# Reading a Nanobody Interface on a Ribosome Hibernation Promoting Factor

The target is the ribosome hibernation promoting factor from Myxococcota, possibly a single domain of it. The binder is a nanobody of 113 residues, numbered sequentially along the chain shown.

Target sequence: MEIQHTAKDFELTDAIRGYAEEKFGKACSQLDGFSGIRLHLTYEQIGHSNHGDNQGCTAILFVPNSEPLKAEEATSDLYATIDAAAKDIERQVRRYREKHIERQQRGG

Starting binder sequence: DVQLVESGGGLVQPGGSLRLSCAASESIFSKYDTAWYRQGPGEQRELVAVILLGDFTYYADSVKGRFTISRDNAKNMVYLLMSNLRPEDTAVYYCNRLFYKPWGQGTQVTVSS

Folding the sequences together gives this model.
């Protein structure tokens, strides 16, 4: 699965990148073997929150034969934000896979 | 408050090319992800191409290798260059911010011999 990271006025460290790739890799594991799976992650500090939930992560997952799947989360801790977004993506991936496997099992 | 207007559609032969344009009333393409969608007769609207901030692009499998999305921030435009067109590409094409619900009028593309 190809993962792209975009930081919008945000310092994206190797630790953040690695954590996100691990969490989203697990969240999308039910799509292993699918073609055309691409994940785009955007990180930003949300300027209207003083010190509350200002650590944002948006995940857009491109999947075959469907609108992309989207998770938007913000908390005061970016690692917690990543966890929440990955969990949301995992729920949507499960629903997508259940529908897709029913139609794909015979080659289309 | 920002309006997106699609243009450049028309009648074209199979194998031909066409460039669609998405114009905005304000400088917005540096701030928002932009997508092209299409809806053929009796079909659901489908995602065709996306250009994200940071210039990441995505294409539906049905158009990959034939269509190219691009952005020109100086002209405040997004384009869809369509090559090697097929009758099944016949649809109304819509430009929109990704995941935004209000739709414009679209631009009709008809591929017929």
């Amino acid at each position: 699965m190809e993962i792209q990271h975009t930081a919008k006025d945000f310092e994206l460290t190797d630790a953040i990148r690695g954590y996100a790739e691990e969490k989203f890799g697990k969240a999308c594991s039910q799509l292993d073997g699918f073609s055309g799976i691409r994940l785009h992650l955007t990180y930003e500090q949300i300027g209207h929150s003083n010190h509350g939930d200002n650590q944002g992560c948006t995940a857009i997952l491109f999947v075959p034969n469907s609108e992309p799947l989207k998770a938007e989360e913000a908390t005061s801790d970016l690692y917690a934000t990543i966890d929440a977004a990955a969990k949301d993506i995992e729920r949507q991936v499960r629903r997508y896979r259940e529908k897709h496997i029913e139609r794909q099992q015979r080659g289309g | 408050d920002v309006q997106l207007v699609e243009s450049g559609g028309g009648l074209v032969q199979p194998g031909g090319s066409l460039r669609l344009s998405c114009a905005a009333s304000e400088s917005i393409f540096s701030k928002y992800d932009t997508a092209w969608y299409r809806q053929g007769p009796g079909e659901q609207r489908e995602l065709v191409a996306v250009i994200l901030l940071g210039d990441f692009t995505y294409y539906a499998d049905s158009v990959k290798g034939r269509f190219t999305i691009s952005r020109d921030n100086a002209k405040n435009m997004v384009y869809l260059l369509m090559s090697n067109l097929r009758p099944e590409d016949t649809a109304v094409y819509y430009c929109n911010r990704l995941f935004y619900k209000p739709w414009g009028q679209g631009t009709q593309v008809t591929v017929s011999s």

All structures and outcomes here are computed, not measured: each change is judged by comparing a structure prediction model's interface scores for the mutant and for the incumbent, the best design so far.

The modelled site lies mainly on target strands carrying Gln4, Arg38, His40, Ile60, Phe62 and Lys70, with Pro68 on a neighbouring loop. It is a mixed surface, greasy around Phe62, Ile60 and Pro68 and positively charged at Arg38 and Lys70. In the starting binder, framework Leu47 meets Pro68. From the second binding loop (CDR2), Val50, Leu52, Phe56 and Tyr58 all reach Phe62, and Thr57 forms a backbone hydrogen bond to Arg38. Phe99, in the third loop (CDR3), lies against Ile60, Pro68 and Lys70.

## 1. Valine 50 to alanine

Predicted binding verdict, valine 50 to alanine in the binder: steady. The incumbent stays. Val50, in CDR2, rests against the target's Phe62, and the smaller Ala50 still does. Both side chains are nonpolar, so the contact probably keeps its character even with less surface.

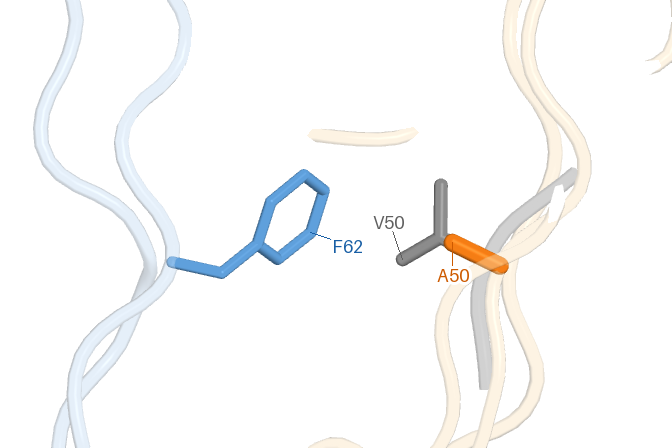
Close-up of valine 50 to alanine, with the old side chain in gray, the new one in orange and the target's Phe62 in blue. Dashes in these pictures mark polar contacts in a single prediction; only those that persist from model to model count as bonds in the text.

## 2. Phenylalanine 99 to tyrosine

What is modelled in this case is phenylalanine 99 to tyrosine in CDR3, and it appears to impair binding to the target severely. The incumbent stays. Phe99 lies against the target's Ile60, Pro68 and Lys70; for Tyr99 the model settles on no reliable placement. The two residues differ only by a hydroxyl group, so this largely greasy spot probably tolerates added polarity poorly.

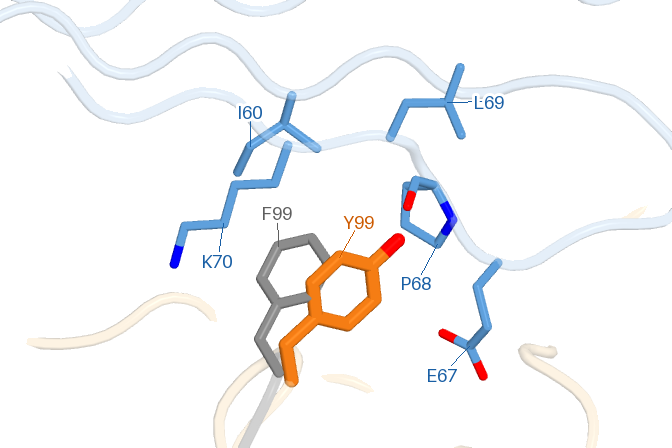
Close-up of phenylalanine 99 to tyrosine, laid onto the earlier design's pose, with target residues Ile60, Glu67, Pro68, Leu69 and Lys70.

## 3. Phenylalanine 99 to aspartate

The variant phenylalanine 99 to aspartate behaves, by prediction, as a badly compromised binder, and the incumbent is kept. The contacts at stake are again those with Ile60, Pro68 and Lys70 on the target, and Asp99 has no trustworthy pose to replace them. A negative charge might be expected to suit Lys70, but it probably cannot repay the loss of a large nonpolar ring beside Ile60 and Pro68.

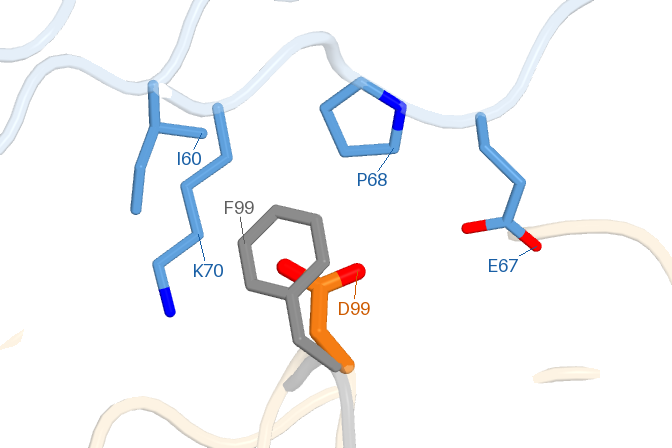
Close-up of phenylalanine 99 to aspartate, laid onto the earlier design's pose, with target residues Ile60, Glu67, Pro68 and Lys70.

## 4. Leucine 53 to isoleucine

Assessed by prediction with leucine 53 changed to isoleucine, the binder performs like the incumbent, which remains in place. Leu53, in CDR2, only grazes the target's Thr6 and His40, and Ile53 makes no lasting contact at all. With so little resting on this side chain, exchanging it for another nonpolar one of the same size plausibly costs nothing.

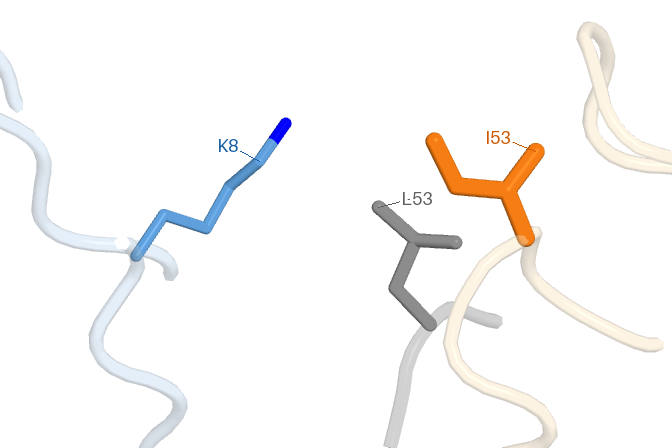
Close-up of leucine 53 to isoleucine, with target residue Lys8.

## 5. Phenylalanine 56 to arginine

Predicted binding verdict, phenylalanine 56 to arginine in the binder: much worsened. The incumbent stays. Phe56, in CDR2, touches four target residues, Gln4, Arg38, His40 and Phe62. The model cannot place Arg56 with confidence. A likely reason is charge, since the new side chain brings a positive group towards the target's own Arg38.

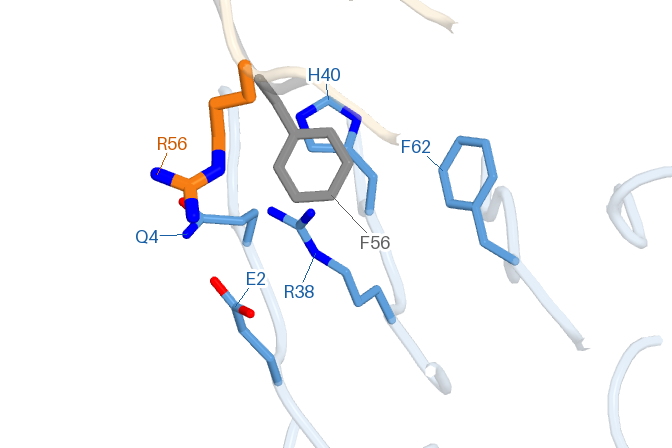
Close-up of phenylalanine 56 to arginine, laid onto the earlier design's pose, with target residues Glu2, Gln4, Arg38, His40 and Phe62.

## 6. Phenylalanine 56 to leucine

What is modelled in this case is phenylalanine 56 to leucine, and it appears to impair binding to the target, though less drastically than arginine does at the same position. The incumbent is retained. The contacts with Gln4, Arg38, His40 and Phe62 are no longer confidently modelled. Leucine is nonpolar but has no ring, which suggests that greasiness alone does not satisfy this spot.

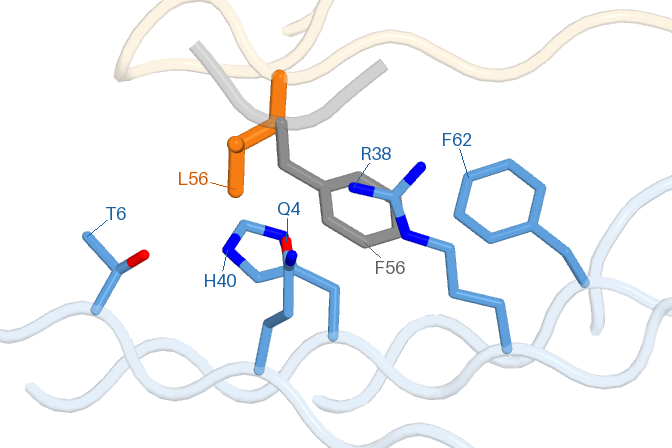
Close-up of phenylalanine 56 to leucine, with target residues Gln4, Thr6, Arg38, His40 and Phe62.

## 7. Leucine 52 to tyrosine

The variant leucine 52 to tyrosine is predicted to behave as a severely compromised binder, so the incumbent stands. Leu52, in CDR2, sits against the target's His40 and Phe62, whereas Tyr52 finds no dependable position. The larger side chain may simply lack room here.

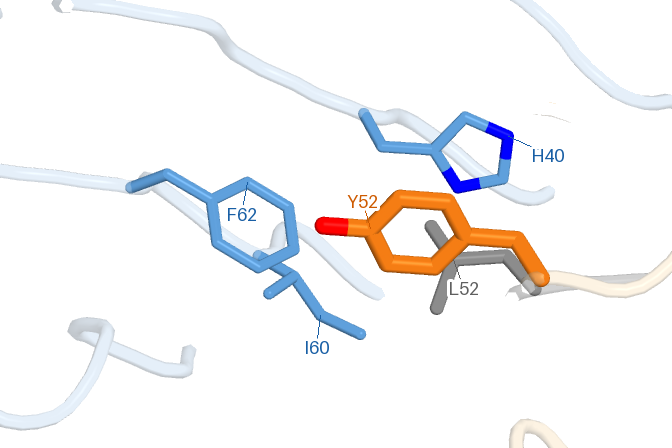
Close-up of leucine 52 to tyrosine, laid onto the earlier design's pose, with target residues His40, Ile60 and Phe62.

## 8. Phenylalanine 56 to tyrosine

Assessed by prediction with phenylalanine 56 changed to tyrosine, the binder performs like the incumbent, which is kept. Tyr56 holds on to Gln4 but loses the contacts with Arg38, His40 and Phe62, while the binder's Tyr58 newly reaches Arg38. Keeping an aromatic ring at position 56, together with that new contact, may offset the losses.

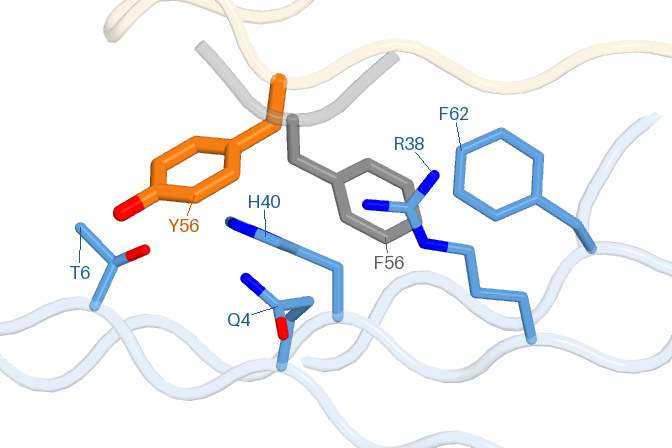
Close-up of phenylalanine 56 to tyrosine, with target residues Gln4, Thr6, Arg38, His40 and Phe62.

## 9. Leucine 52 to alanine

Predicted binding verdict, leucine 52 to alanine in the binder: improved. This mutant becomes the new incumbent. Leu52 covers His40 and Phe62, while Ala52 merely brushes His40. In exchange, Tyr58 now also meets the target's Arg38, and Leu98 in CDR3 reaches Phe62. The smaller side chain probably leaves space for these neighbours to settle closer to the target.

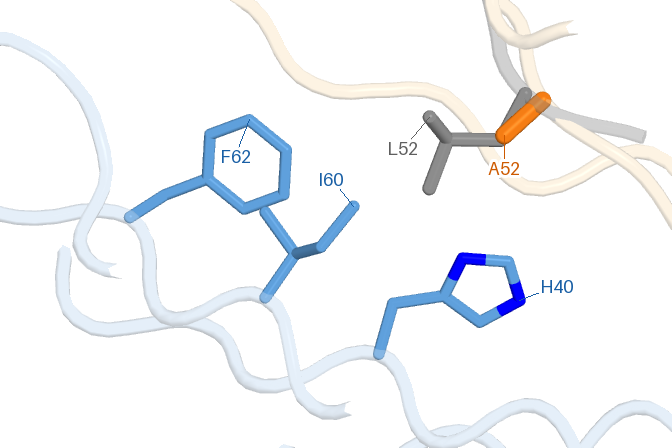
Close-up of leucine 52 to alanine, with target residues His40, Ile60 and Phe62.

## 10. Phenylalanine 56 to proline

What is modelled in this case is phenylalanine 56 to proline, and it appears to impair binding to the target heavily. The incumbent, now carrying Ala52, is unchanged. Phe56 still spans Gln4, Arg38, His40 and Phe62, but Pro56 has no reliable pose. Proline lacks an aromatic ring and also stiffens the backbone, and either could contribute.

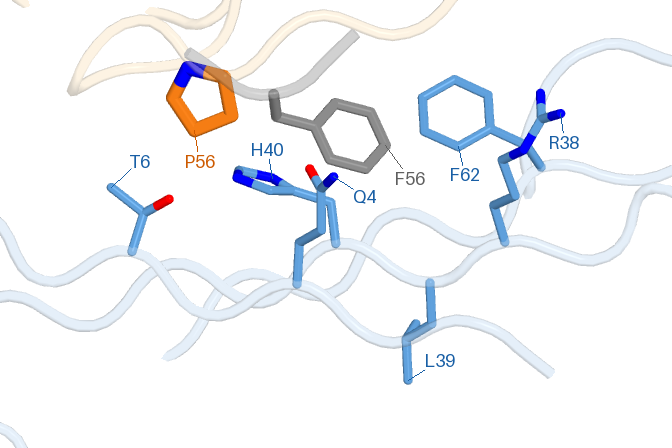
Close-up of phenylalanine 56 to proline, with target residues Gln4, Thr6, Arg38, Leu39, His40 and Phe62.

## 11. Phenylalanine 99 to tryptophan

The variant phenylalanine 99 to tryptophan is predicted to behave as a far weaker binder than the incumbent, which stays. Phe99 touches Ile60, Pro68 and Lys70; the model offers no confident arrangement for Trp99. Tryptophan is aromatic but bulkier, so the space around this side chain is probably tight.

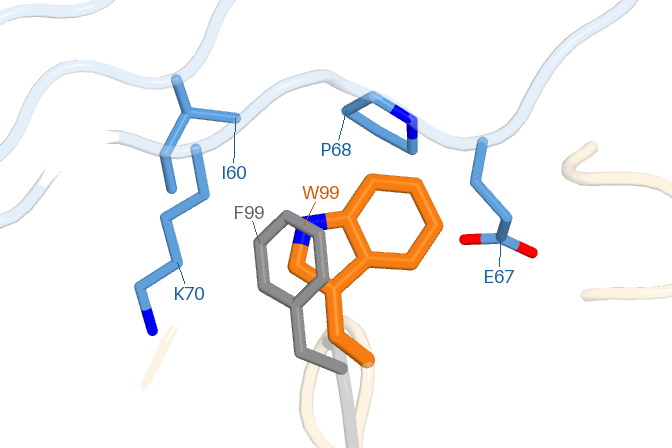
Close-up of phenylalanine 99 to tryptophan, laid onto the earlier design's pose, with target residues Ile60, Glu67, Pro68 and Lys70.

## 12. Tyrosine 58 to phenylalanine

Assessed by prediction with tyrosine 58 changed to phenylalanine, the binder underperforms the incumbent, which is retained. Tyr58, in CDR2, lies against Arg38 and Phe62. Phe58 keeps Phe62 but loses Arg38, and Leu98 also loses its hold on Phe62. Only a hydroxyl has been removed, so that polar group probably helps the tyrosine sit well beside the charged Arg38.

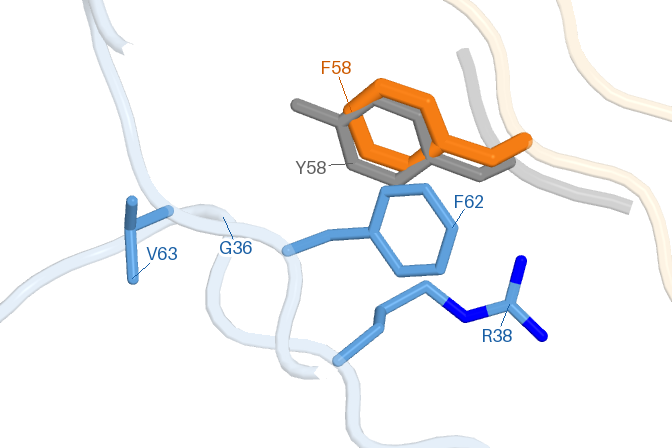
Close-up of tyrosine 58 to phenylalanine, with target residues Gly36, Arg38, Phe62 and Val63.

## 13. Phenylalanine 99 to threonine

Predicted binding verdict, phenylalanine 99 to threonine in the binder: much worsened. The incumbent holds. The ring's contacts with Ile60, Pro68 and Lys70 give way to a side chain that the model cannot position reliably. Threonine is small and partly polar, and probably leaves much of this nonpolar surface uncovered.

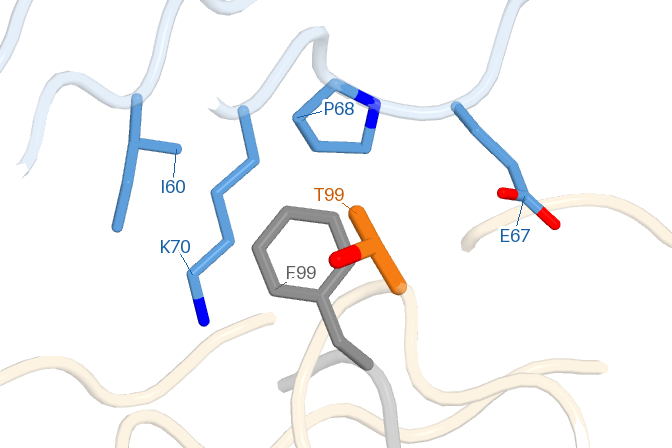
Close-up of phenylalanine 99 to threonine, with target residues Ile60, Glu67, Pro68 and Lys70.

## 14. Tyrosine 58 to methionine

What is modelled in this case is tyrosine 58 to methionine, and it appears to impair binding to the target strongly. The incumbent remains. The contacts with Arg38 and Phe62 have no confident counterpart for Met58. Methionine lacks both the ring and the hydroxyl, which fits a larger predicted loss than phenylalanine gives here.

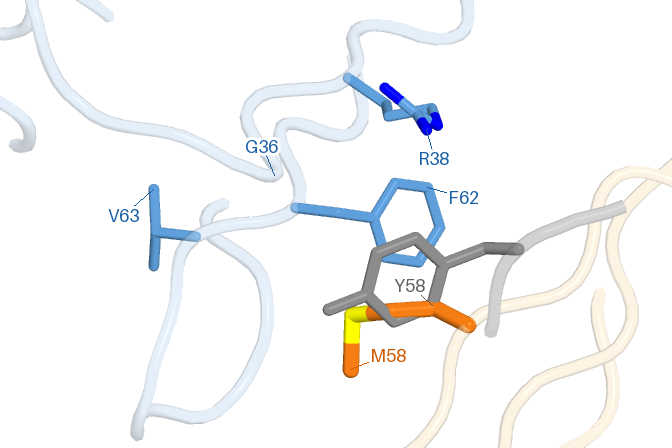
Close-up of tyrosine 58 to methionine, with target residues Gly36, Arg38, Phe62 and Val63.

## 15. Glycine 54 to arginine

The variant glycine 54 to arginine is predicted to behave as a gravely compromised binder, and the incumbent is kept. Gly54, in CDR2, only skims the target's Gln4 and Thr6, and no firm pose emerges for Arg54. Glycine has no side chain beyond a hydrogen, so a long, charged one is probably too much for a place this close to the target.

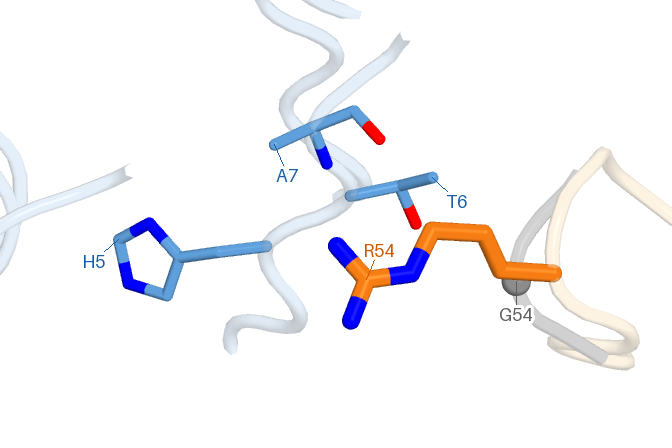
Close-up of glycine 54 to arginine, laid onto the earlier design's pose, with target residues His5, Thr6 and Ala7.

## 16. Threonine 57 to glutamate

Assessed by prediction with threonine 57 changed to glutamate, the binder performs like the incumbent, which stays. Residue 57, in CDR2, holds the target's Arg38 through a hydrogen bond from its own backbone, and Glu57 keeps that bond. Because the side chain does not make it, the swap plausibly matters little. The negative charge brings no predicted gain, even with Arg38 nearby.

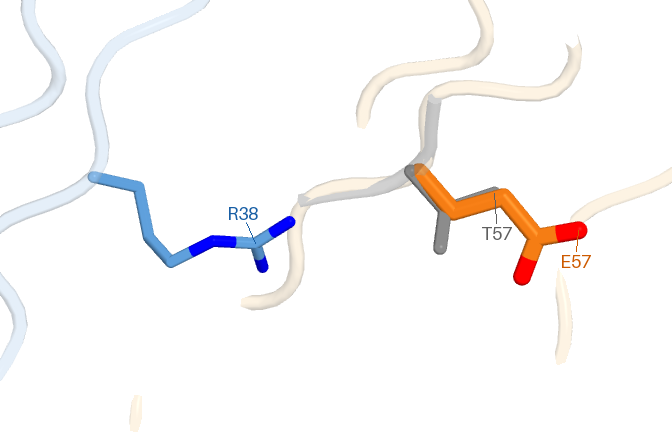
Close-up of threonine 57 to glutamate, with target residue Arg38.

## 17. Valine 50 to aspartate

Predicted binding verdict, valine 50 to aspartate in the binder: much worsened. The incumbent is unchanged. Val50 rests on Phe62, and Asp50 has no dependable placement there. A charged group facing an aromatic, nonpolar partner is probably the problem, since uncharged alanine is tolerated at this position.

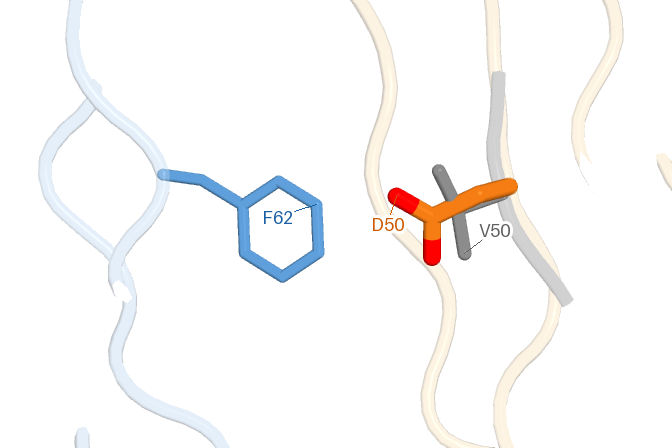
Close-up of valine 50 to aspartate, laid onto the earlier design's pose, with target residue Phe62.

## 18. Aspartate 33 to tyrosine

What is modelled in this case is aspartate 33 to tyrosine, and it appears to enhance binding to the target. The mutant becomes the incumbent, carrying Tyr33 as well as Ala52. Asp33, in the first loop (CDR1), hardly meets Ile60. Tyr33 forms a hydrogen bond to His40 and lies against His40, Ile60 and Phe62, while Leu53 gains contact with Thr6. Tyrosine probably suits this mixed patch because it offers both a ring and a polar group.

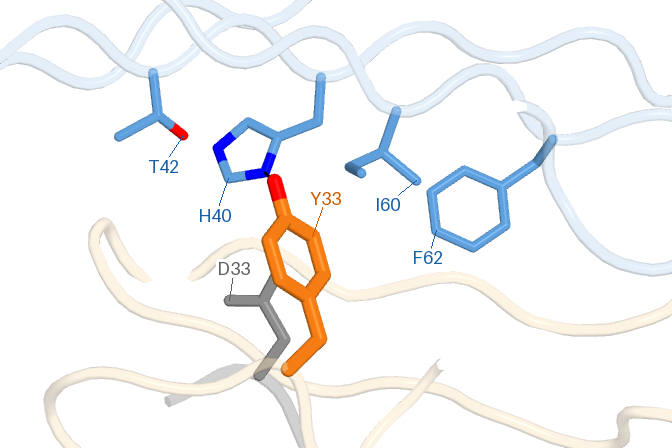
Close-up of aspartate 33 to tyrosine, with target residues His40, Thr42, Ile60 and Phe62.

## 19. Threonine 57 to isoleucine

The variant threonine 57 to isoleucine is predicted to behave as a binder equivalent to the incumbent, which stays. Ile57 preserves the backbone hydrogen bond to Arg38, just as Glu57 does. A nonpolar side chain and a charged one are both accepted, which suggests that the side chain itself contributes little.

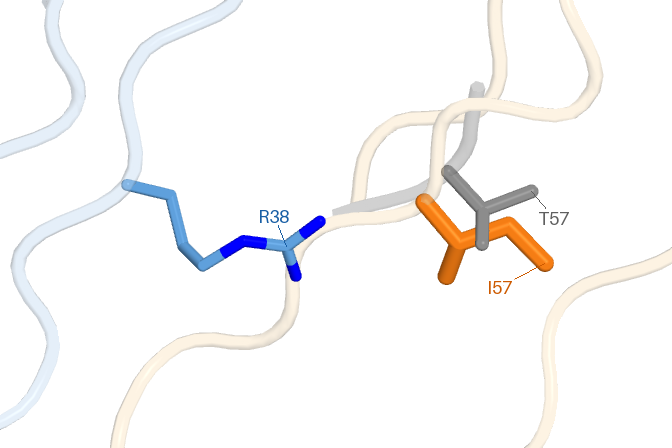
Close-up of threonine 57 to isoleucine, with target residue Arg38.

## The final design and what the target wants

The best design overall is the starting binder with two changes, leucine 52 to alanine and aspartate 33 to tyrosine. It is predicted to bind far better than the start, though its modelled interface earns only moderate confidence.

Final binder sequence: DVQLVESGGGLVQPGGSLRLSCAASESIFSKYYTAWYRQGPGEQRELVAVIALGDFTYYADSVKGRFTISRDNAKNMVYLLMSNLRPEDTAVYYCNRLFYKPWGQGTQVTVSS

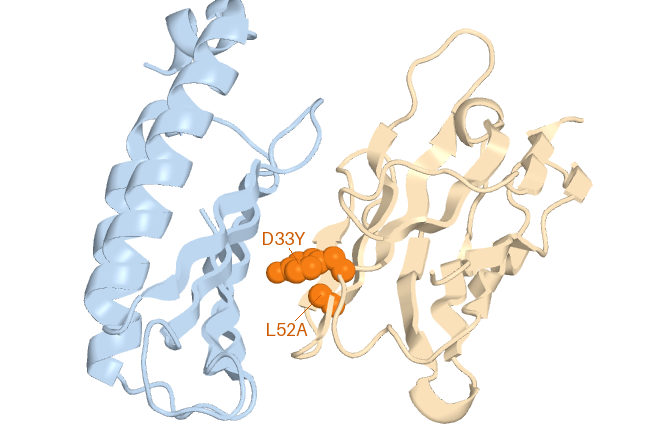
The whole final complex, with the target in pale blue, the binder in pale orange and the side chains that differ from the start as orange spheres.

The predictions favor a binder that builds around the target's Phe62 and fits each neighbour to it. Position 99 carries the contact with Ile60, Pro68 and Lys70 and wants phenylalanine itself: tyrosine, tryptophan, threonine and aspartate all fare far worse. Position 56 wants an aromatic ring, with phenylalanine and tyrosine about equal, and leucine, arginine and proline are best avoided. Position 58 favors tyrosine, whose ring and hydroxyl both seem to matter.

Position 33 rewards tyrosine over aspartate, although no other residue is tested there. Position 52 should stay small, since alanine beats leucine and tyrosine does badly. Position 50 accepts valine or alanine but not aspartate, and arginine should be kept out of position 54. At position 57 the backbone does the work, so the side chain is fairly free. Leucine and isoleucine are interchangeable at position 53, but that comparison predates Tyr33, which brings Leu53 against Thr6, so it may no longer hold.

Across the site, the predictions favor well-fitted aromatic and small nonpolar side chains, with polar groups only where a partner such as His40 or Arg38 can use them.